The target is a DUF192 domain-containing protein from Acidobacteriota.

Target sequence: MGASTTKKVVIDRFDRAQVKGFVNPQAMTCPTGVELLSLDGQVTIVPYEQIKVLSFVRDWEGKIVLGERREFLARPKTAGLWVELIFRDGDRLEGVVPSNLLLLDSAGYSVAPPETAGNAQRLFVPRQALRAVNVLGVVGAKKARPPRRESAQISLFPAE

Starting minibinder: GEKKLKLFEDDAEVFTIKAVMIDDGFLAIEFESPDDDDTYFIEVFRIGDDKYNLIIIDLSTGKVVKSEFIDEEEFEELKEVFKEALKEAQ

Predicted complex (target, then binder):
């Protein structure tokens, strides 16, 4: 893992422990977890099951989003899906996640947090950390279209 | 490339698949409907042993079309439908 391509992160685990280190944002999501270069120089895999929130931080000792604002005060300005993330432990966090497949990761969400001028500008939340995702709105949508005559339900399964 | 998908309802339609991502316990699709020229986004991912979160958005209007849970059998069926649609479009 090259030093010039790595980013400082703080991982908040479900057991309330914090793990600090570096990740390569373009190569961090392995099949079973996040590849982390720990502060002692060891490369480890932090299993997705243990991760509640991974924060990309300027300083390891700065504030993180879980200790600050968890909801937007006004409609977000970042384009994407404005969501409420509900964690397995019942905690909730609002964020904006991608609606563009080029920006998706099957392992988890890249999340723009409610606090825009803080230590953490971006989060990673494993999909395994969540029990539900509620979509609160869509930012950057096109104009509304006229209602169709009696809505047809989109079926995702073959007709019998 | 562009691909077409037939959605399953009484008046069958051919949709254009713009992008698809399939992985273990995960499915995401972006497609355009020929009838309303809207772009739709579907995401389904595992959140439990037999539980998946299904989200369908009309990106053109910002409408949440569907937000619900489905089981693993339903997820696997969806995945196979789109895998077959991709083969036929190629």
């Amino acid at each position: 893992m090259g030093a010039s391509t790595t980013k400082k992160v703080v991982i908040d685990r479900f057991d309330r422990a914090q793990v600090k280190g570096f990740v390569n944002p373009q190569a961090m999501t392995c099949p079973t977890g996040v590849e982390l270069l720990s502060l002692d120089g060891q490369v480890t895999i932090v299993p997705y099951e243990q991760i509640k929130v991974l924060s990309f931080v300027r300083d390891w000792e700065g504030k993180i989003v879980l200790g600050e604002r968890r909801e937007f005060l006004a409609r977000p300005k970042t384009a994407g899906l404005w969501v409420e993330l509900i964690f397995r432990d019942g905690d909730r966090l609002e964020g904006v996640v991608p609606s563009n497949l080029l920006l998706l990761d099957s392992a988890g969400y890249s999340v723009a947090p409610p606090e825009t001028a803080g230590n953490a500008q971006r989060l990673f939340v494993p999909r395994q950390a969540l029990r539900a995702v509620n979509v609160l709105g869509v930012v950057g949508a096109k104009k509304a279209r006229p209602p169709r005559r009696e809505s047809a339900q989109i079926s995702l399964f073959p007709a019998e | 490339g562009e691909k077409k998908l037939k959605l399953f309802e009484d008046d069958a339609e051919v949709f254009t698949i713009k992008a698809v991502m399939i992985d273990d316990g995960f499915l995401a699709i972006e497609f355009e409907s020929p009838d309303d020229d809207d772009t739709y986004f579907i995401e389904v991912f595992r959140i439990g042993d037999d539980k998946y979160n299904l989200i369908i958005i009309d990106l053109s209007t910002g409408k949440v079309v569907k937000s619900e849970f489905i089981d693993e059998e339903e997820f696997e069926e969806l995945k196979e439908v789109f895998k077959e649609a991709l083969k036929e479009a190629q």

The structures here are modeled rather than measured, so every effect on binding is a prediction.

We begin with Y40->F, which gives a predicted loss. Either ring, on the binder's third strand, rests against target I154, so the contacts don't explain why removing the hydroxyl hurts. The starting design remains the parent sequence, the one we build on.

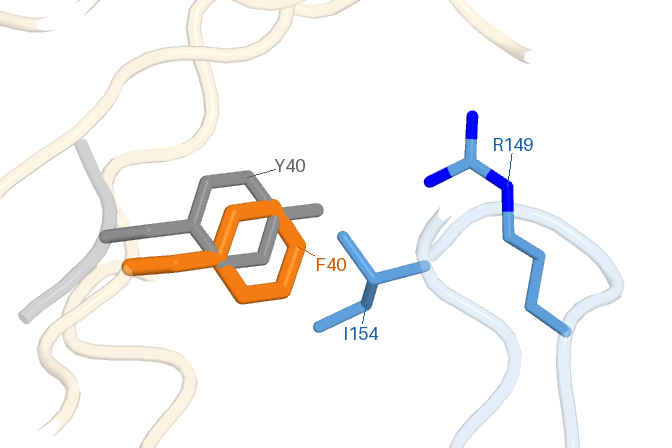
Y40->F near target R149 and I154, with the old side chain gray, the new one orange and target residues blue. Here and below, any dashes link polar atoms that lie close in one sampled model; the text goes by what most predictions agree on, which may be fewer bonds.

I47->L, farther along that strand, makes a better predicted binder. Isoleucine touches target R131, whereas leucine also reaches L130 and A132. Binder G48 gains a backbone hydrogen bond with target L130, and binder F26 meets target L104. Moving the side chain's branch outward probably lets this end of the strand fit more closely. L47 joins the parent sequence.

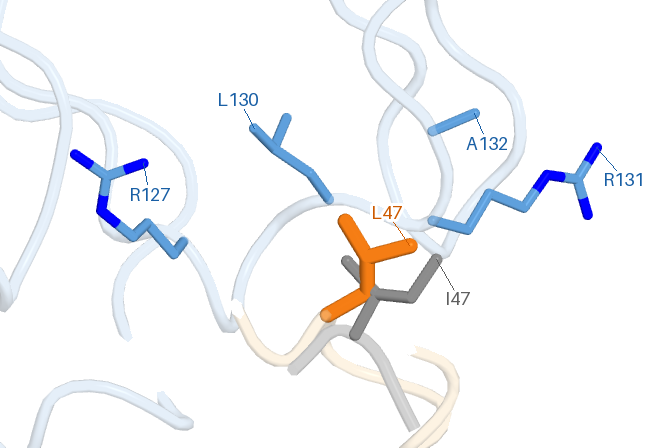
I47->L with target R127, L130, R131 and A132.

Next, D35->K/S67->N brings a predicted gain. On the binder's fifth strand, serine only grazes target V133, while the longer asparagine hydrogen-bonds to the backbone of V133 and V135 and lies against V135. Binder loop position 35 trades a salt bridge with target R149 for a faint contact with R148. The new hydrogen bonds are a plausible cause, but neither mutation is tested alone. We carry both forward.

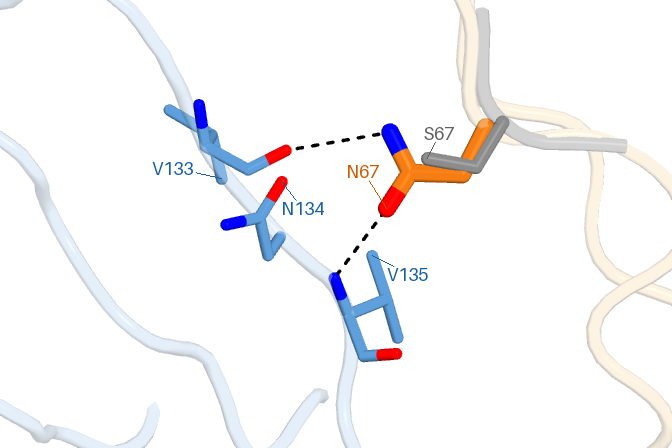
S67->N beside target V133, N134 and V135.

With D36->T/K51->R, predicted binding is about unchanged. Binder loop position 36 only skims the target either way. On the fourth strand, arginine adds a hydrogen bond to the backbone of target R131. Elsewhere, binder F41 picks up target L81, while binder N67 loses its packing against target V135. These changes may offset one another, and we keep the parent sequence.

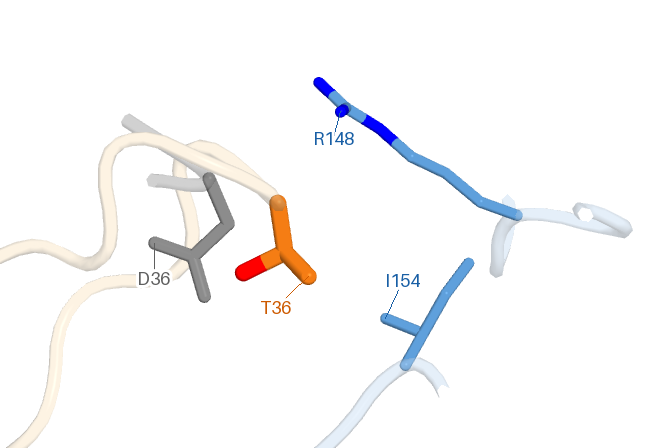
D36->T with target R148 and I154.

I29->A/E43->Q also comes out about level. Binder E43, on the third strand, lies against target Y109, hydrogen-bonds to it and forms a salt bridge with target R127. Glutamine keeps both Y109 contacts but gives up the bridge, and the pose shifts. Position 29, on the second strand, just brushes target L101 before and after. The negative charge thus seems dispensable, at least in this pairing. Neither mutation is kept.

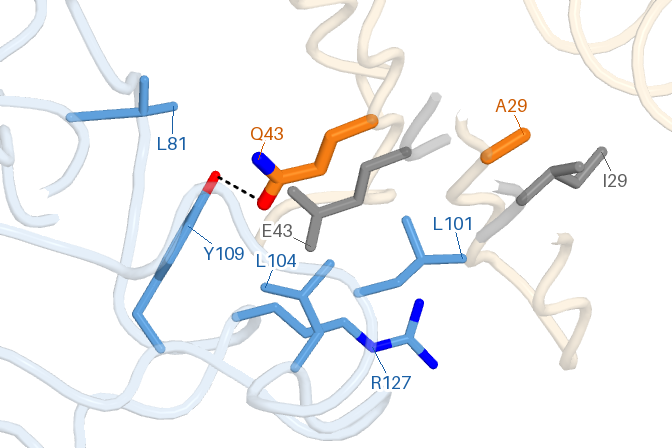
I29->A/E43->Q among target L81, L101, L104, Y109 and R127.

D10->E makes no appreciable difference to predicted binding. Neither acid holds a lasting target contact from this binder loop, so the extra length presumably has nothing to offer. D10 stays.

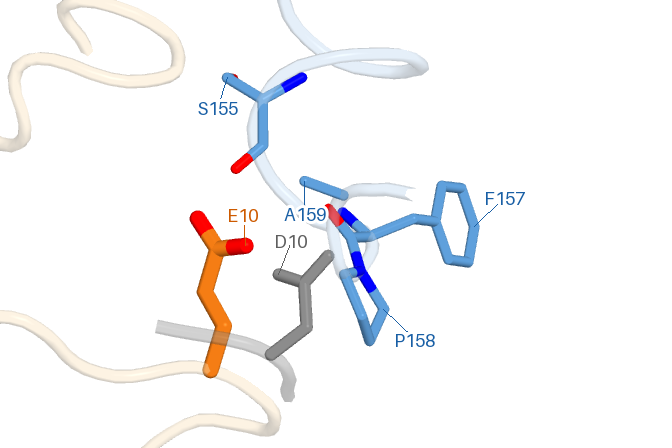
D10->E near target S155, F157, P158 and A159, with the old binder laid onto the new pose.

The variant E43->K/E74->P is a far poorer predicted binder. It cannot be placed reliably on the target, so we can reason only from the old contacts. Lysine would bring a positive charge toward target R127 and might lose the bond to Y109. Proline could distort the binder's helix, where E74 leans on target F157. Either or both could be responsible, and we drop the pair.

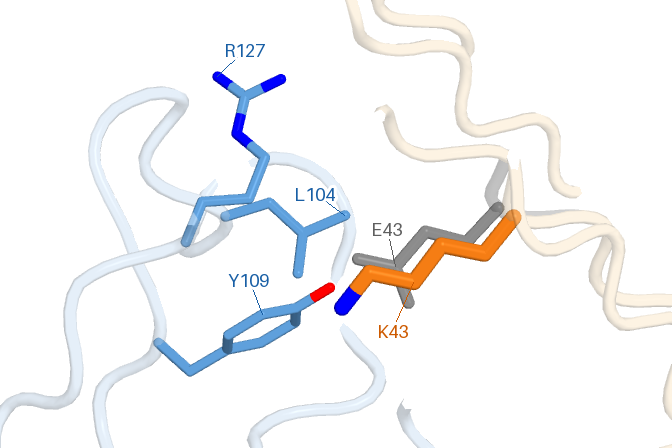
E43->K with target L104, Y109 and R127.

E43->G on its own causes a large predicted loss. Again no dependable pose emerges. Glycine has no side chain to reach target Y109 or R127, and its flexibility may also loosen the strand. Changing this one position is therefore enough to upset the modeled complex, and the parent sequence keeps E43.

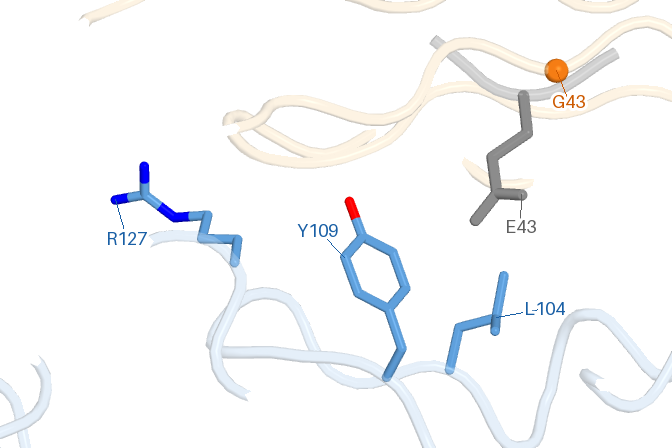
E43->G with target L104, Y109 and R127.

For L7->I/G48->T, the prediction hardly moves. Both mutations lie in binder loops. Position 7 makes only glancing contact around target S155 with either side chain. Threonine at 48 preserves the backbone hydrogen bond with target L130, which needs no particular side chain, and adds contact with target R88. The pair shows no net benefit and is set aside.

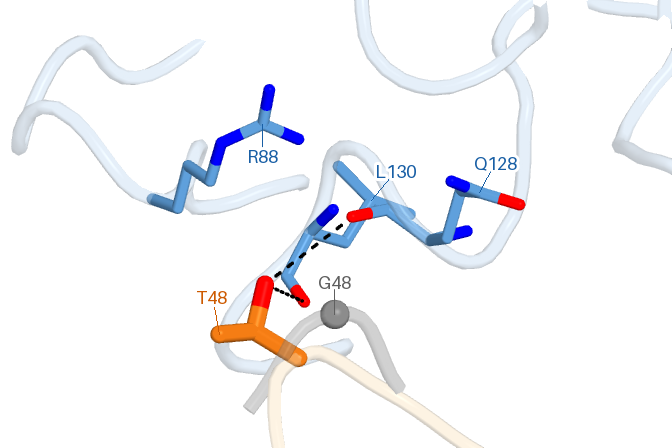
G48->T beside target R88, Q128 and L130.

N53->H/V64->A produces a large predicted loss. On the binder's fourth strand, histidine still hydrogen-bonds to the backbone of target V133 and now presses against A132 and V133. On the fifth, alanine still touches target V135. However, binder F45 loses target V133, and binder L47 loses target L130. The bulkier ring may displace its neighbors, or alanine may bury too little surface; this variant cannot separate the two. We discard both.

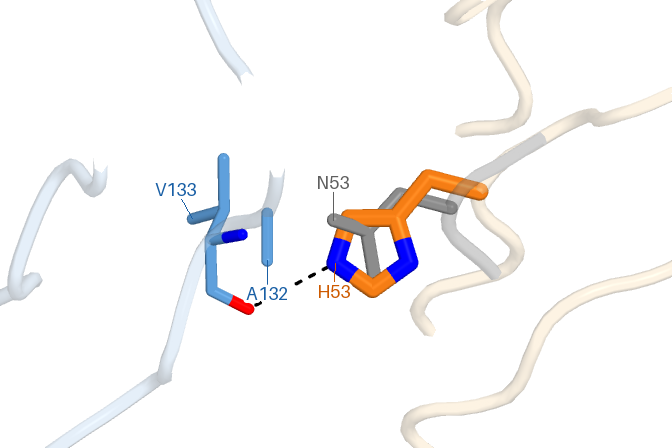
N53->H next to target A132 and V133.

K4->M leaves predicted binding much as it was. The lysine, in a binder loop, only brushes target F157, and methionine finds no regular partner. Binder T61 also loses contact with target R145, at no evident cost. The parent sequence stands.

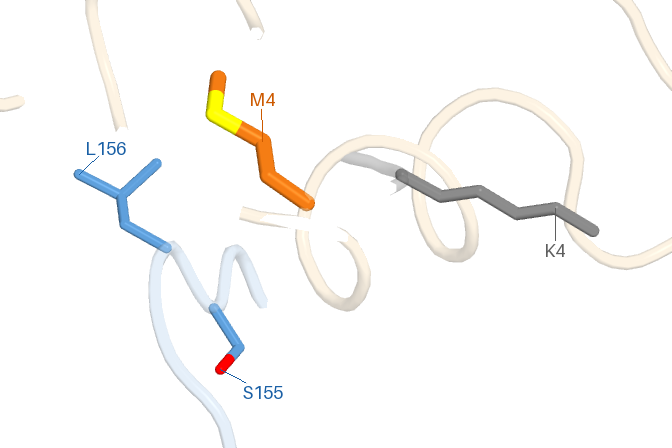
K4->M near target S155 and L156, with the old binder superimposed on the new pose.

E43->Y makes a much poorer predicted binder. Tyrosine settles against target L81, abandoning glutamate's contacts with Y109 and R127. The pose shifts, and binder D23 and F26 both lose hold of target S106. The ring is probably too large to put its polar group where glutamate or glutamine can. We retain E43.

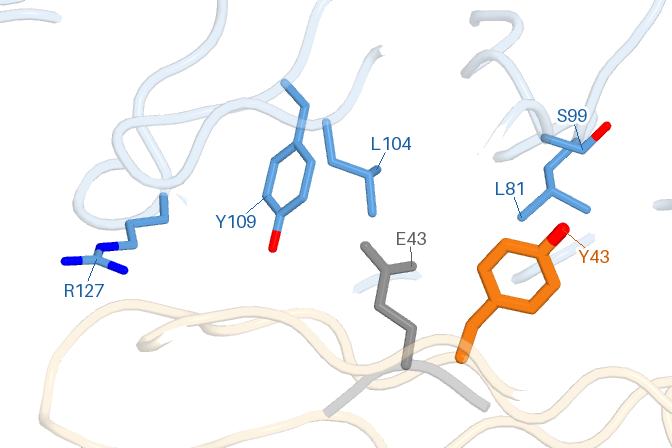
E43->Y among target L81, S99, L104, Y109 and R127.

From E43->R/F82->I we get a large predicted loss. Arginine lies along target L104 and Y109, without the hydrogen bond to Y109 or the salt bridge to R127. Binder N53 also loses its bond to the backbone of target V133. Position 82, in the binder's helix, has no persistent target contact, though it could affect the fold. The pair is dropped, and it fits the inference that position 43 needs to hydrogen-bond to Y109.

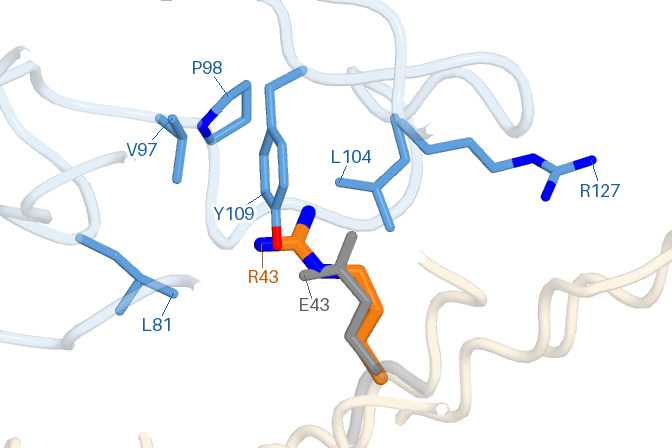
E43->R with surrounding target residues, including L104, Y109 and R127.

R46->Y, on the third strand, is a far poorer predicted binder. Arginine only grazes target R127, and tyrosine has no stable target contact, so direct contacts explain little. Yet binder G48 and N53 lose their hydrogen bonds to the backbone of target L130 and V133, and binder F26 loses target L104. The mutation may indirectly change how the sheet sits. R46 stays.

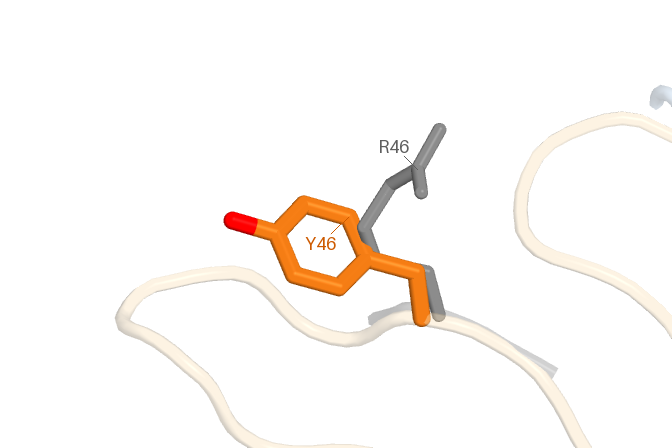
R46->Y, with no target residue close enough to be drawn.

K4->F is essentially neutral for predicted binding. Like methionine, phenylalanine gives up lysine's faint contact with target F157 and finds no replacement, suggesting that this loop position contributes little. We leave K4 in place.

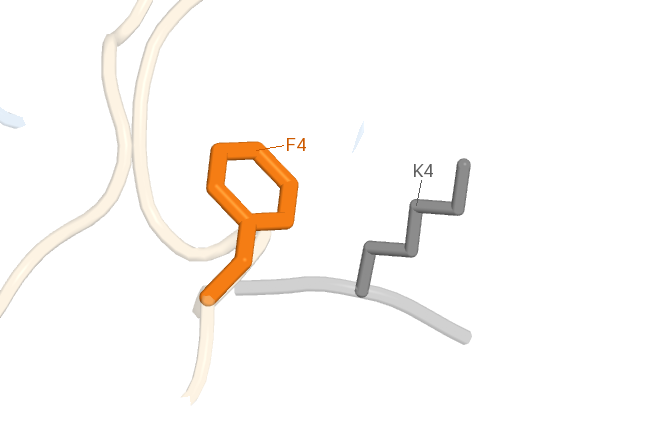
K4->F, with the old binder laid onto the new pose and no target residue near enough to show.

The best design overall carries D35->K/I47->L/S67->N and is a far better predicted binder than the start.

Final sequence: GEKKLKLFEDDAEVFTIKAVMIDDGFLAIEFESPKDDDTYFIEVFRLGDDKYNLIIIDLSTGKVVKNEFIDEEEFEELKEVFKEALKEAQ

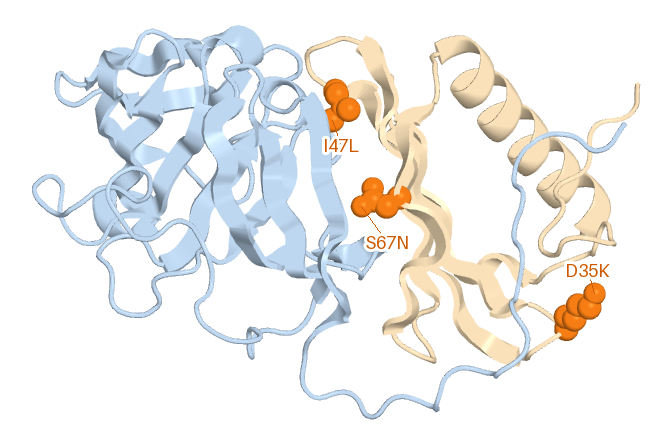
The whole final complex, with the target pale blue, the binder pale orange and side chains that differ from the start as orange spheres.

So what does this target want? The predictions favor a binder sheet with a hydrophobic face: A19, F26, A28 and F41 cover target L101 and L104, while F45 and I55 cover target Y109, V133 and V135. Binder Y40, L54, I56 and L78 receive target I154 and L156. Leucine is preferred to isoleucine at binder position 47, and tyrosine to phenylalanine at 40.

They also favor hydrogen bonds to the target's backbone at L130, V133 and V135, supplied by the binder's backbone at 48 and its asparagines at 53 and 67, although both asparagines are tested only in paired mutations. Binder position 43 is best served by a side chain that hydrogen-bonds to target Y109: glutamate, which also pairs with target R127, or apparently glutamine.

The predictions argue against glycine or tyrosine at binder position 43, probably positive charge there too, tyrosine at 46, and the combination N53->H/V64->A. The mutations tried at loosely engaged binder loop positions 4, 7, 10 and 36 offer no clear predicted gain.